Client: The most distinctive residue of this site is a serine. What is its role?

Consultant: In acyl carrier proteins such as our target, from Bacteroidales, it normally bears the arm that holds acyl chains. Every structure and binding effect here comes from computation, not measurement.

Client: The target sequence is: MTREDIIAKVNSLLAEEFEIEESEFAPDANLKDTLQLDSINLVDLIALVQFNYKVTIPVEDLKKIQTFDNLYDYIFEHQAA

The starting antibody Fv is: VH: QVQLVQSGAEVKKPGSSVKVSCKASGGSSFNEEVSWVRQAPGQGLEWMGWIFPLLDTTNYAQKFQGRVIITADESSNTAYMELNSLKSEDTAVYYCAKLEFIRDEDGGITGVTGLEIWGQGTMVTVSS VL: DIVLTQTPLSLPVSLGDQASISCRSSQSFVDRRGETNLHWYLQKPGQSPKLLIYKVSNRASGVPDRFSGSGSGTDFTLKISRVEAEDLGVYFCSQLLDNGIVTFGAGTKLELK

Predicted structure:
């Protein structure tokens, strides 16, 4: 998938899963603050990415994923061809 | 196996503060949520708050808001709970406890357990 | 917000009895994945609590199959099919809520008659 396709799909999935308007998903917005992440819904995020993109996010890599841009980049870089 | 080892028992005066440590060993780094739970003598369990070190987020029970500070040092795999303005009713055993990720057969995370790994507890006695 | 009420508070048994402990929440809560994060713990004297059952009915690692959990909505039950001596202690239900708040029931003491 292209990066643009990833952005469109993941934002739609996140908006539905977390019940938040896509208009709040600025590329430089903080992911944890925007999604109000805690231990339960962080798992929802990880599972959503694994299920839809077949990308496993190791726990140690979560520190690298602070913004929505970081999330899109991570998926783009780790997706299978 | 992950183990949580807490600092030793403390005796404190009213009005002082206590800081209890909880070190993870024998497993992965301190990445999952860590809760602090206390138990007064002969009483039930009382949740105080949690920290999620990876996201640098905390949440405190309303009863302890303003008196409790929960922190973590990822480099040493240690979480801390500091309780200020101690009163005699704060006499309790203080536990740290950690949930675990549930994994599917491919290693993907599908959920979390309850508080599966508990520290041994730290007795804090507040008396004059 | 959510209060967990356990009954009974004390449950005298003989070894080999079936035991049943109730946990009732003041209101229903289901997370975004459709899961109820209602858990059961056992605390033996002088020990830390131990997770027995998570998310209503799932046994934690190493928990014998004589322990089972069930329930939905606001009513939940822990059953022990045949009480053994190592099962004596205080059982707590607990619920994890949407904003990460954790609450505990007051406990049920399982003790010999």

Consultant: Numbering runs sequentially along each chain. Binder residues are marked VH or VL; unmarked ones are the target's.

Client: The start has no reliable pose, so no contacts to compare. Is the interaction likely to be reinforced by leucine in place of VH Phe52 and aspartate in place of VL Gly100?

Consultant: Yes, likely reinforced, and this becomes the running best. Both new residues lie against Asp38, and VL Asp100 hydrogen-bonds to the Ser39 backbone. That bond may offset having two acids so close.

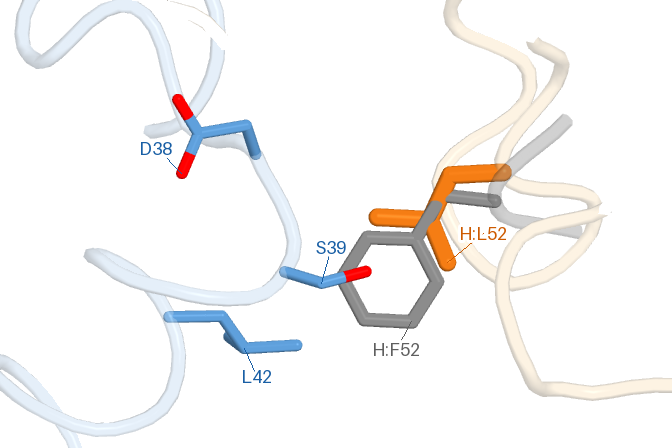
Leucine in place of VH Phe52 near Asp38, Ser39 and Leu42, with the old side chain gray, the new orange and target residues blue. Here and below, any dashes link polar atoms that lie close in one sampled model; the text counts only contacts that most of the models share.

Client: Next come threonine in place of VH Ser29, glycine in place of VH Asn31 and phenylalanine in place of VL Arg33. The serine has no steady contact, the asparagine touches Val59, and the arginine meets Val43 and Asp44. Would these impair recognition?

Consultant: Yes, predicted recognition is severely impaired, and no reliable pose remains. Losing a positive charge beside Asp44 may contribute, though any edit could be responsible.

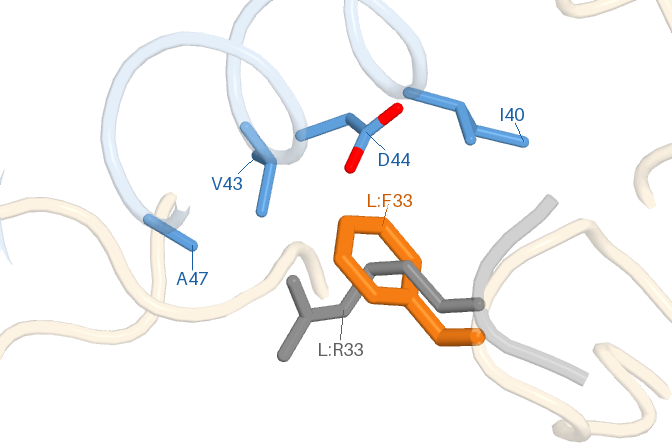
Phenylalanine in place of VL Arg33, near Val43 and Asp44.

Client: What's the verdict on tryptophan in place of VL Phe29, which lacks steady contact, and glycine in place of VL Asn99, whose backbone hydrogen-bonds to Asp38?

Consultant: Favorable: stronger predicted binding, so both carry forward. The tryptophan grazes Ile40, and glycine keeps the backbone bond, which needs no side chain. These contacts hardly explain the gain.

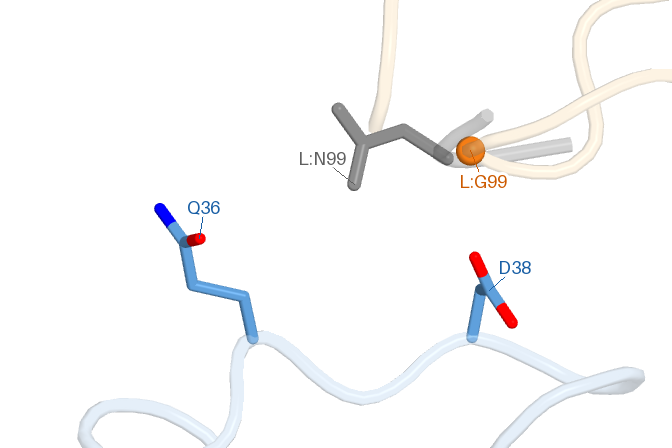
Glycine in place of VL Asn99, near Gln36 and Asp38.

Client: VH Gly107 and VH Gly108 brush Thr56, while VL Arg32 bonds to the Glu17 backbone and touches Asp44. True or false: serine, lysine and leucine in their respective places change binding very little.

Consultant: True, as modelled, so the running best stays. The serine finds no steady partner, the lysine reaches Gln50, and the leucine makes only glancing contacts. A new salt bridge from VL Arg33 to Asp44 may compensate.

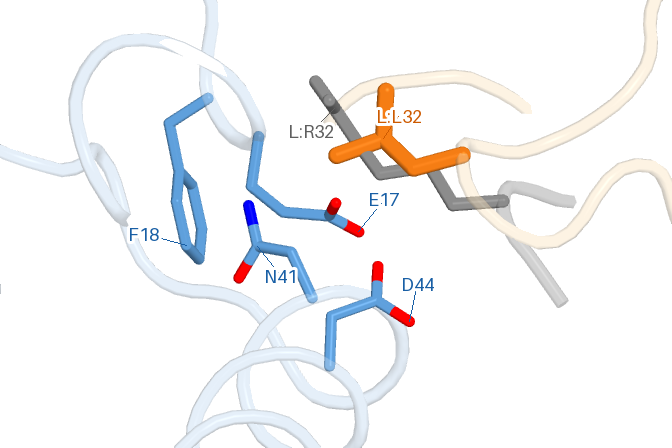
Leucine in place of VL Arg32, near Glu17, Asn41 and Asp44.

Client: VH Phe101 touches Leu42 and Val59, VH Arg103 touches Val59, and VL Asp100 bonds to the Ser39 and Ile40 backbone. Do tyrosine, glycine and glutamine in their respective places reinforce the interaction?

Consultant: No, it is likely badly undermined, with no dependable pose. Glycine gives up side-chain packing and glutamine may fit the backbone less well, but the effects can't be separated.

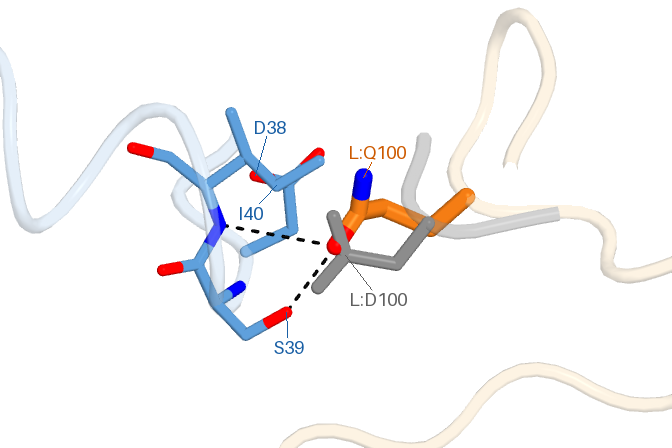
Glutamine in place of VL Asp100, near Asp38, Ser39 and Ile40.

Client: Statement: serine in place of VH Leu99, which touches Ser39, and tryptophan in place of VH Arg103, on Val59, would impair recognition. True?

Consultant: True, by prediction. Tryptophan still meets Val59, but the serine loses contact and VH Phe101 leaves Leu42. Poorer nonpolar packing is a plausible cause.

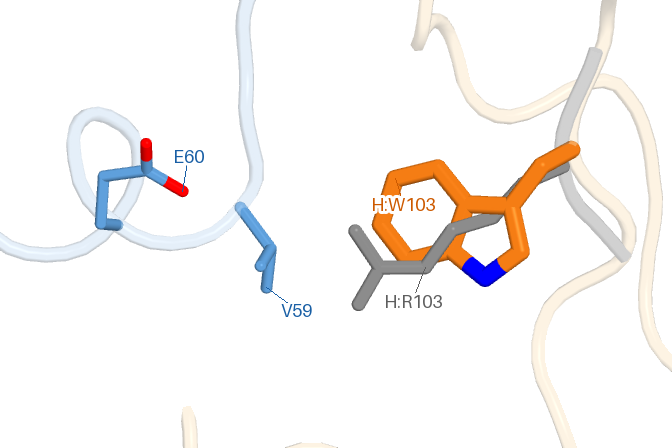
Tryptophan in place of VH Arg103, near Val59 and Glu60.

Client: What's the verdict on phenylalanine back in place of VH Leu52, which rests on Asp38?

Consultant: Unfavorable: weaker predicted binding. The ring touches more, adding Ser39 and Leu42, but hydrogen bonds from VH Glu33 to Ser39 and VH Asp56 to Lys32 disappear. Its bulk may disturb the fit.

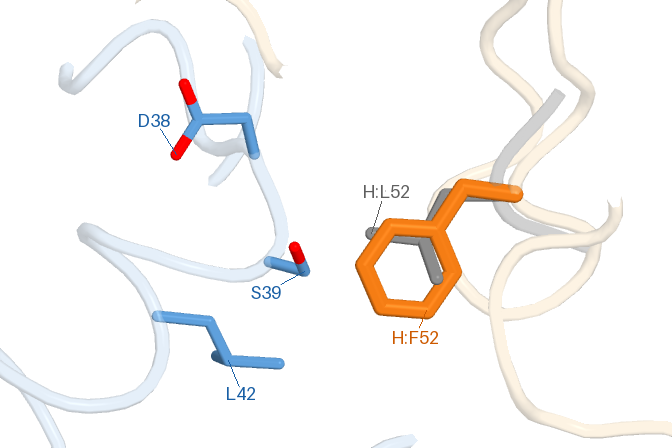
Phenylalanine in place of VH Leu52, near Asp38, Ser39 and Leu42.

Client: VH Asn31 touches Val59 and hydrogen-bonds to Lys63; VH Leu55 lies against Lys32 and Leu37. True or false: threonine and serine in their respective places change little.

Consultant: False; modelled binding deteriorates, so neither is kept. Threonine touches Lys63 without bonding, while serine loses Leu37 and a backbone bond to Lys32. Either loss could matter.

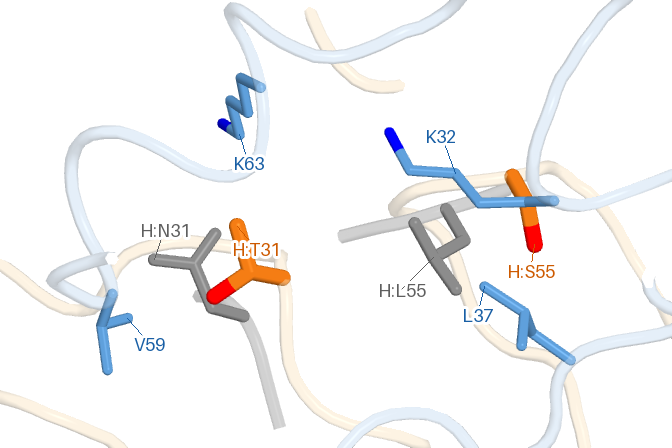
Serine in place of VH Leu55 and threonine in place of VH Asn31, near Lys32, Leu37, Val59 and Lys63.

Client: VH Leu55 and VH Asp56 both make backbone bonds to Lys32. Is the interaction reinforced by lysine in place of the first and leucine in place of the second?

Consultant: No, likely undermined. The lysine sits by Asn30, the leucine has no steady partner, and VH Trp50 and VH Leu52 leave Asp38. This loop seems to slip without its hold on Lys32 and Leu37.

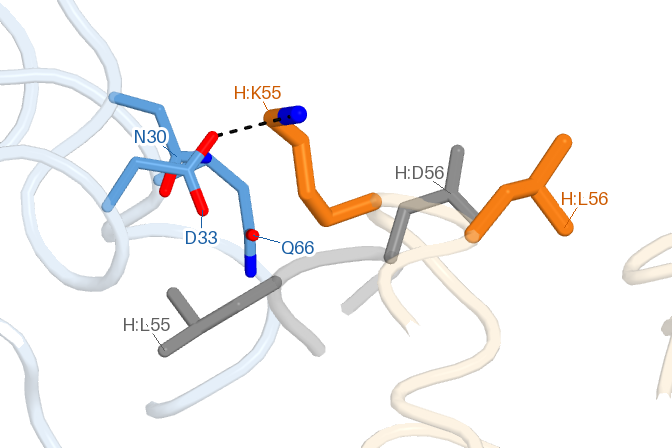
Lysine in place of VH Leu55 and leucine in place of VH Asp56, near Asn30, Asp33 and Gln66, with the old binder overlaid on the new pose.

Client: Would tryptophan in place of VL Gly99, whose backbone bonds to Asp38, impair recognition?

Consultant: Yes, severely, the prediction says, and no credible pose survives. Asparagine and glycine both fit here, so the large ring probably lacks room.

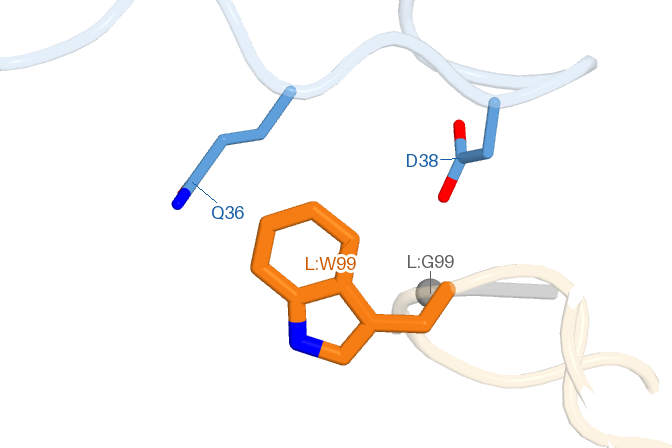
Tryptophan in place of VL Gly99, near Gln36 and Asp38.

Client: And the verdict on histidine in place of VL Asn37, which only grazes Ile40?

Consultant: Favorable: stronger predicted binding, and a new running best. Histidine settles against Ile40, its flat ring probably covering that nonpolar side chain better.

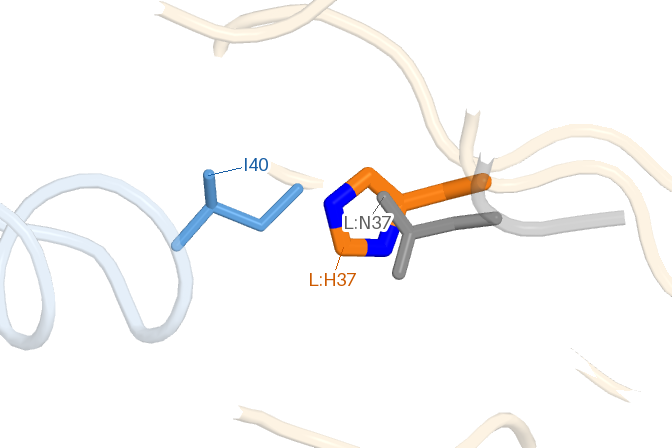
Histidine in place of VL Asn37, near Ile40.

Client: VL Arg32 contacts Glu17 and Asp44; VL Asp100 bonds to the Ser39 backbone. True or false: glutamate and serine in their respective places change little.

Consultant: False; computed binding deteriorates. Glutamate brings like charge near Glu17, and serine trades the backbone bond for one to Asp38. Repulsion, the lost anchor or both may be responsible.

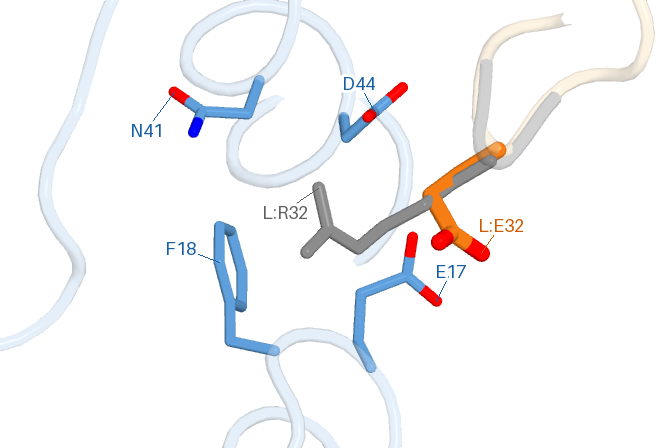
Glutamate in place of VL Arg32, near Glu17 and Asp44.

Client: With VL His37 present, does phenylalanine in place of VH Leu52, still on Asp38, reinforce the interaction?

Consultant: No, it is likely undermined again. The ring reaches Ser39 and Leu42, and VL Asp100 even gains a bond to Ser39. The contacts don't explain this loss, but leucine is preferred in both backgrounds.

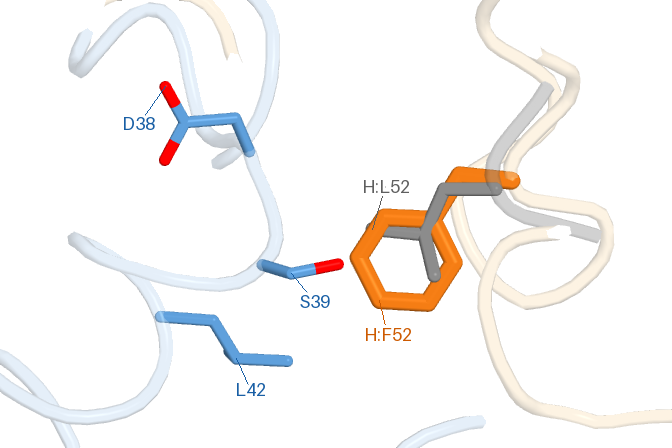
Phenylalanine in place of VH Leu52, beside Asp38, Ser39 and Leu42.

Client: VH Glu33 bonds to Ser39, VH Leu54 touches Leu62 and Lys63, and VL Arg32 bonds to the Glu17 backbone. Statement: aspartate, isoleucine and tyrosine in their respective places would impair recognition. True?

Consultant: True, with a large predicted loss. The shorter aspartate hardly reaches Ser39, isoleucine loses Leu62, and tyrosine meets Phe18, Asn41 and Asp44 without the Glu17 bond. Even conservative edits may cost reach or fit.

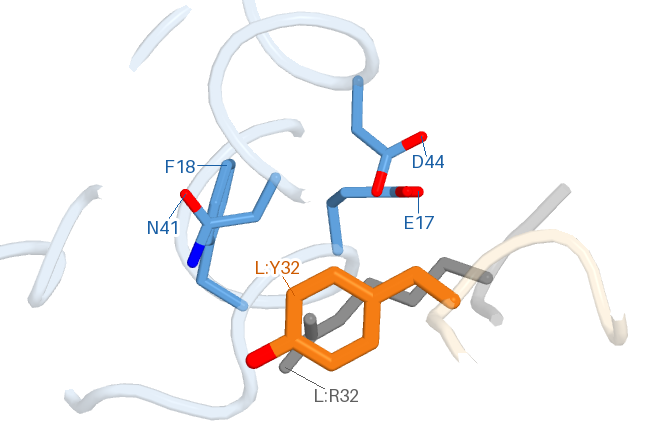
Tyrosine in place of VL Arg32, near Glu17, Phe18, Asn41 and Asp44.

Client: What's the verdict on glutamate in place of VL Arg33, which skims Val43, Asp44 and Ala47?

Consultant: Unfavorable: weaker predicted binding. The glutamate lies near Glu17 and Asp44, suggesting that charge matters even where contact is light.

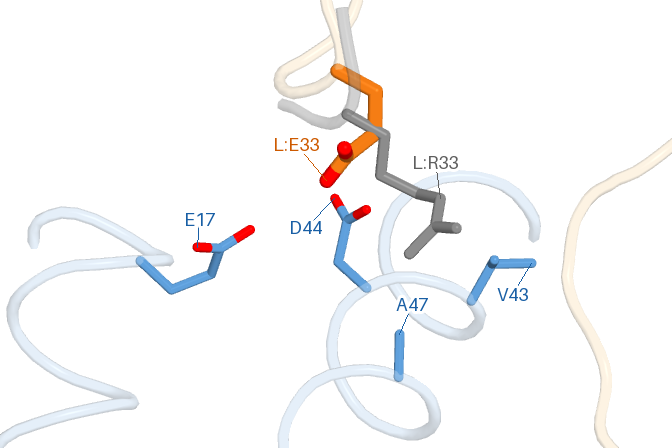
Glutamate in place of VL Arg33, near Glu17 and Asp44.

Client: VH Arg103 touches Val59 and forms a salt bridge with Glu60; VH Gly107 and VH Gly108 brush the stretch around Ile57. True or false: tyrosine, asparagine and alanine in their respective places change little.

Consultant: False; predicted binding improves greatly, and all three are kept. Tyrosine rests on Val59, asparagine pairs backbone to backbone with Val59 and hydrogen-bonds to Glu60, and alanine makes light contacts. Replacing two glycines may also steady CDR-H3, though no edit earns sole credit.

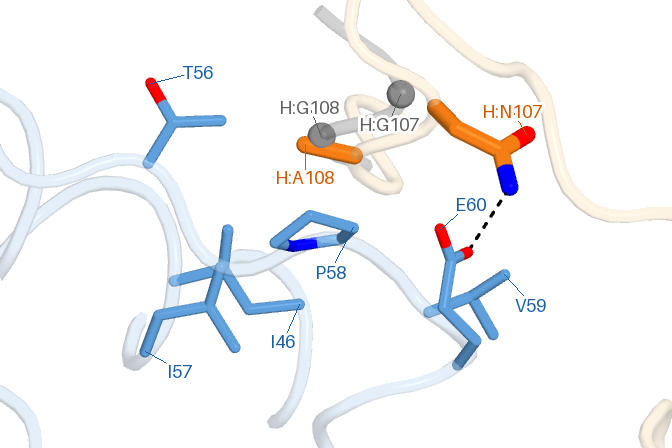
Asparagine in place of VH Gly107 and alanine in place of VH Gly108, near Ile57, Pro58, Val59 and Glu60.

Client: Which design is best overall?

Consultant: That last variant, with a confident modelled interface and far better predicted binding than the start: VH: QVQLVQSGAEVKKPGSSVKVSCKASGGSSFNEEVSWVRQAPGQGLEWMGWILPLLDTTNYAQKFQGRVIITADESSNTAYMELNSLKSEDTAVYYCAKLEFIYDEDNAITGVTGLEIWGQGTMVTVSS VL: DIVLTQTPLSLPVSLGDQASISCRSSQSWVDRRGETHLHWYLQKPGQSPKLLIYKVSNRASGVPDRFSGSGSGTDFTLKISRVEAEDLGVYFCSQLLDGDIVTFGAGTKLELK

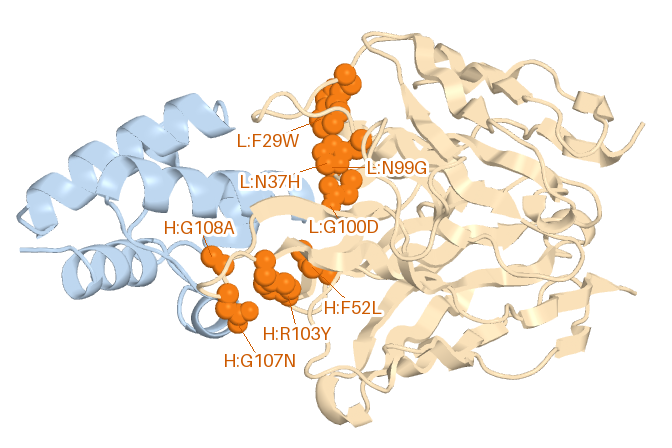
The whole final complex, target pale blue and binder pale orange, with side chains that differ from the start as orange spheres.

Client: So what does this target want?

Consultant: Around Asp38 and Ser39, the predictions favor close fit and hydrogen bonds: VH Glu33, VL Asp100, a small VL Gly99, and leucine at VH 52. Ile40 suits ring cover from VL His37, with VL Trp29 alongside. Val59 takes packing from VH Leu54, VH Tyr103 and VH Ile109, plus backbone pairing with VH Asn107, while VH Leu55 and VH Asp56 hold the Lys32 region. Several of these were tested only in combination.

The predictions disfavor phenylalanine at VH 52, tryptophan at VL 99, and acids facing Glu17 and Asp44, where VL Arg32 and VL Arg33 are the safer choice.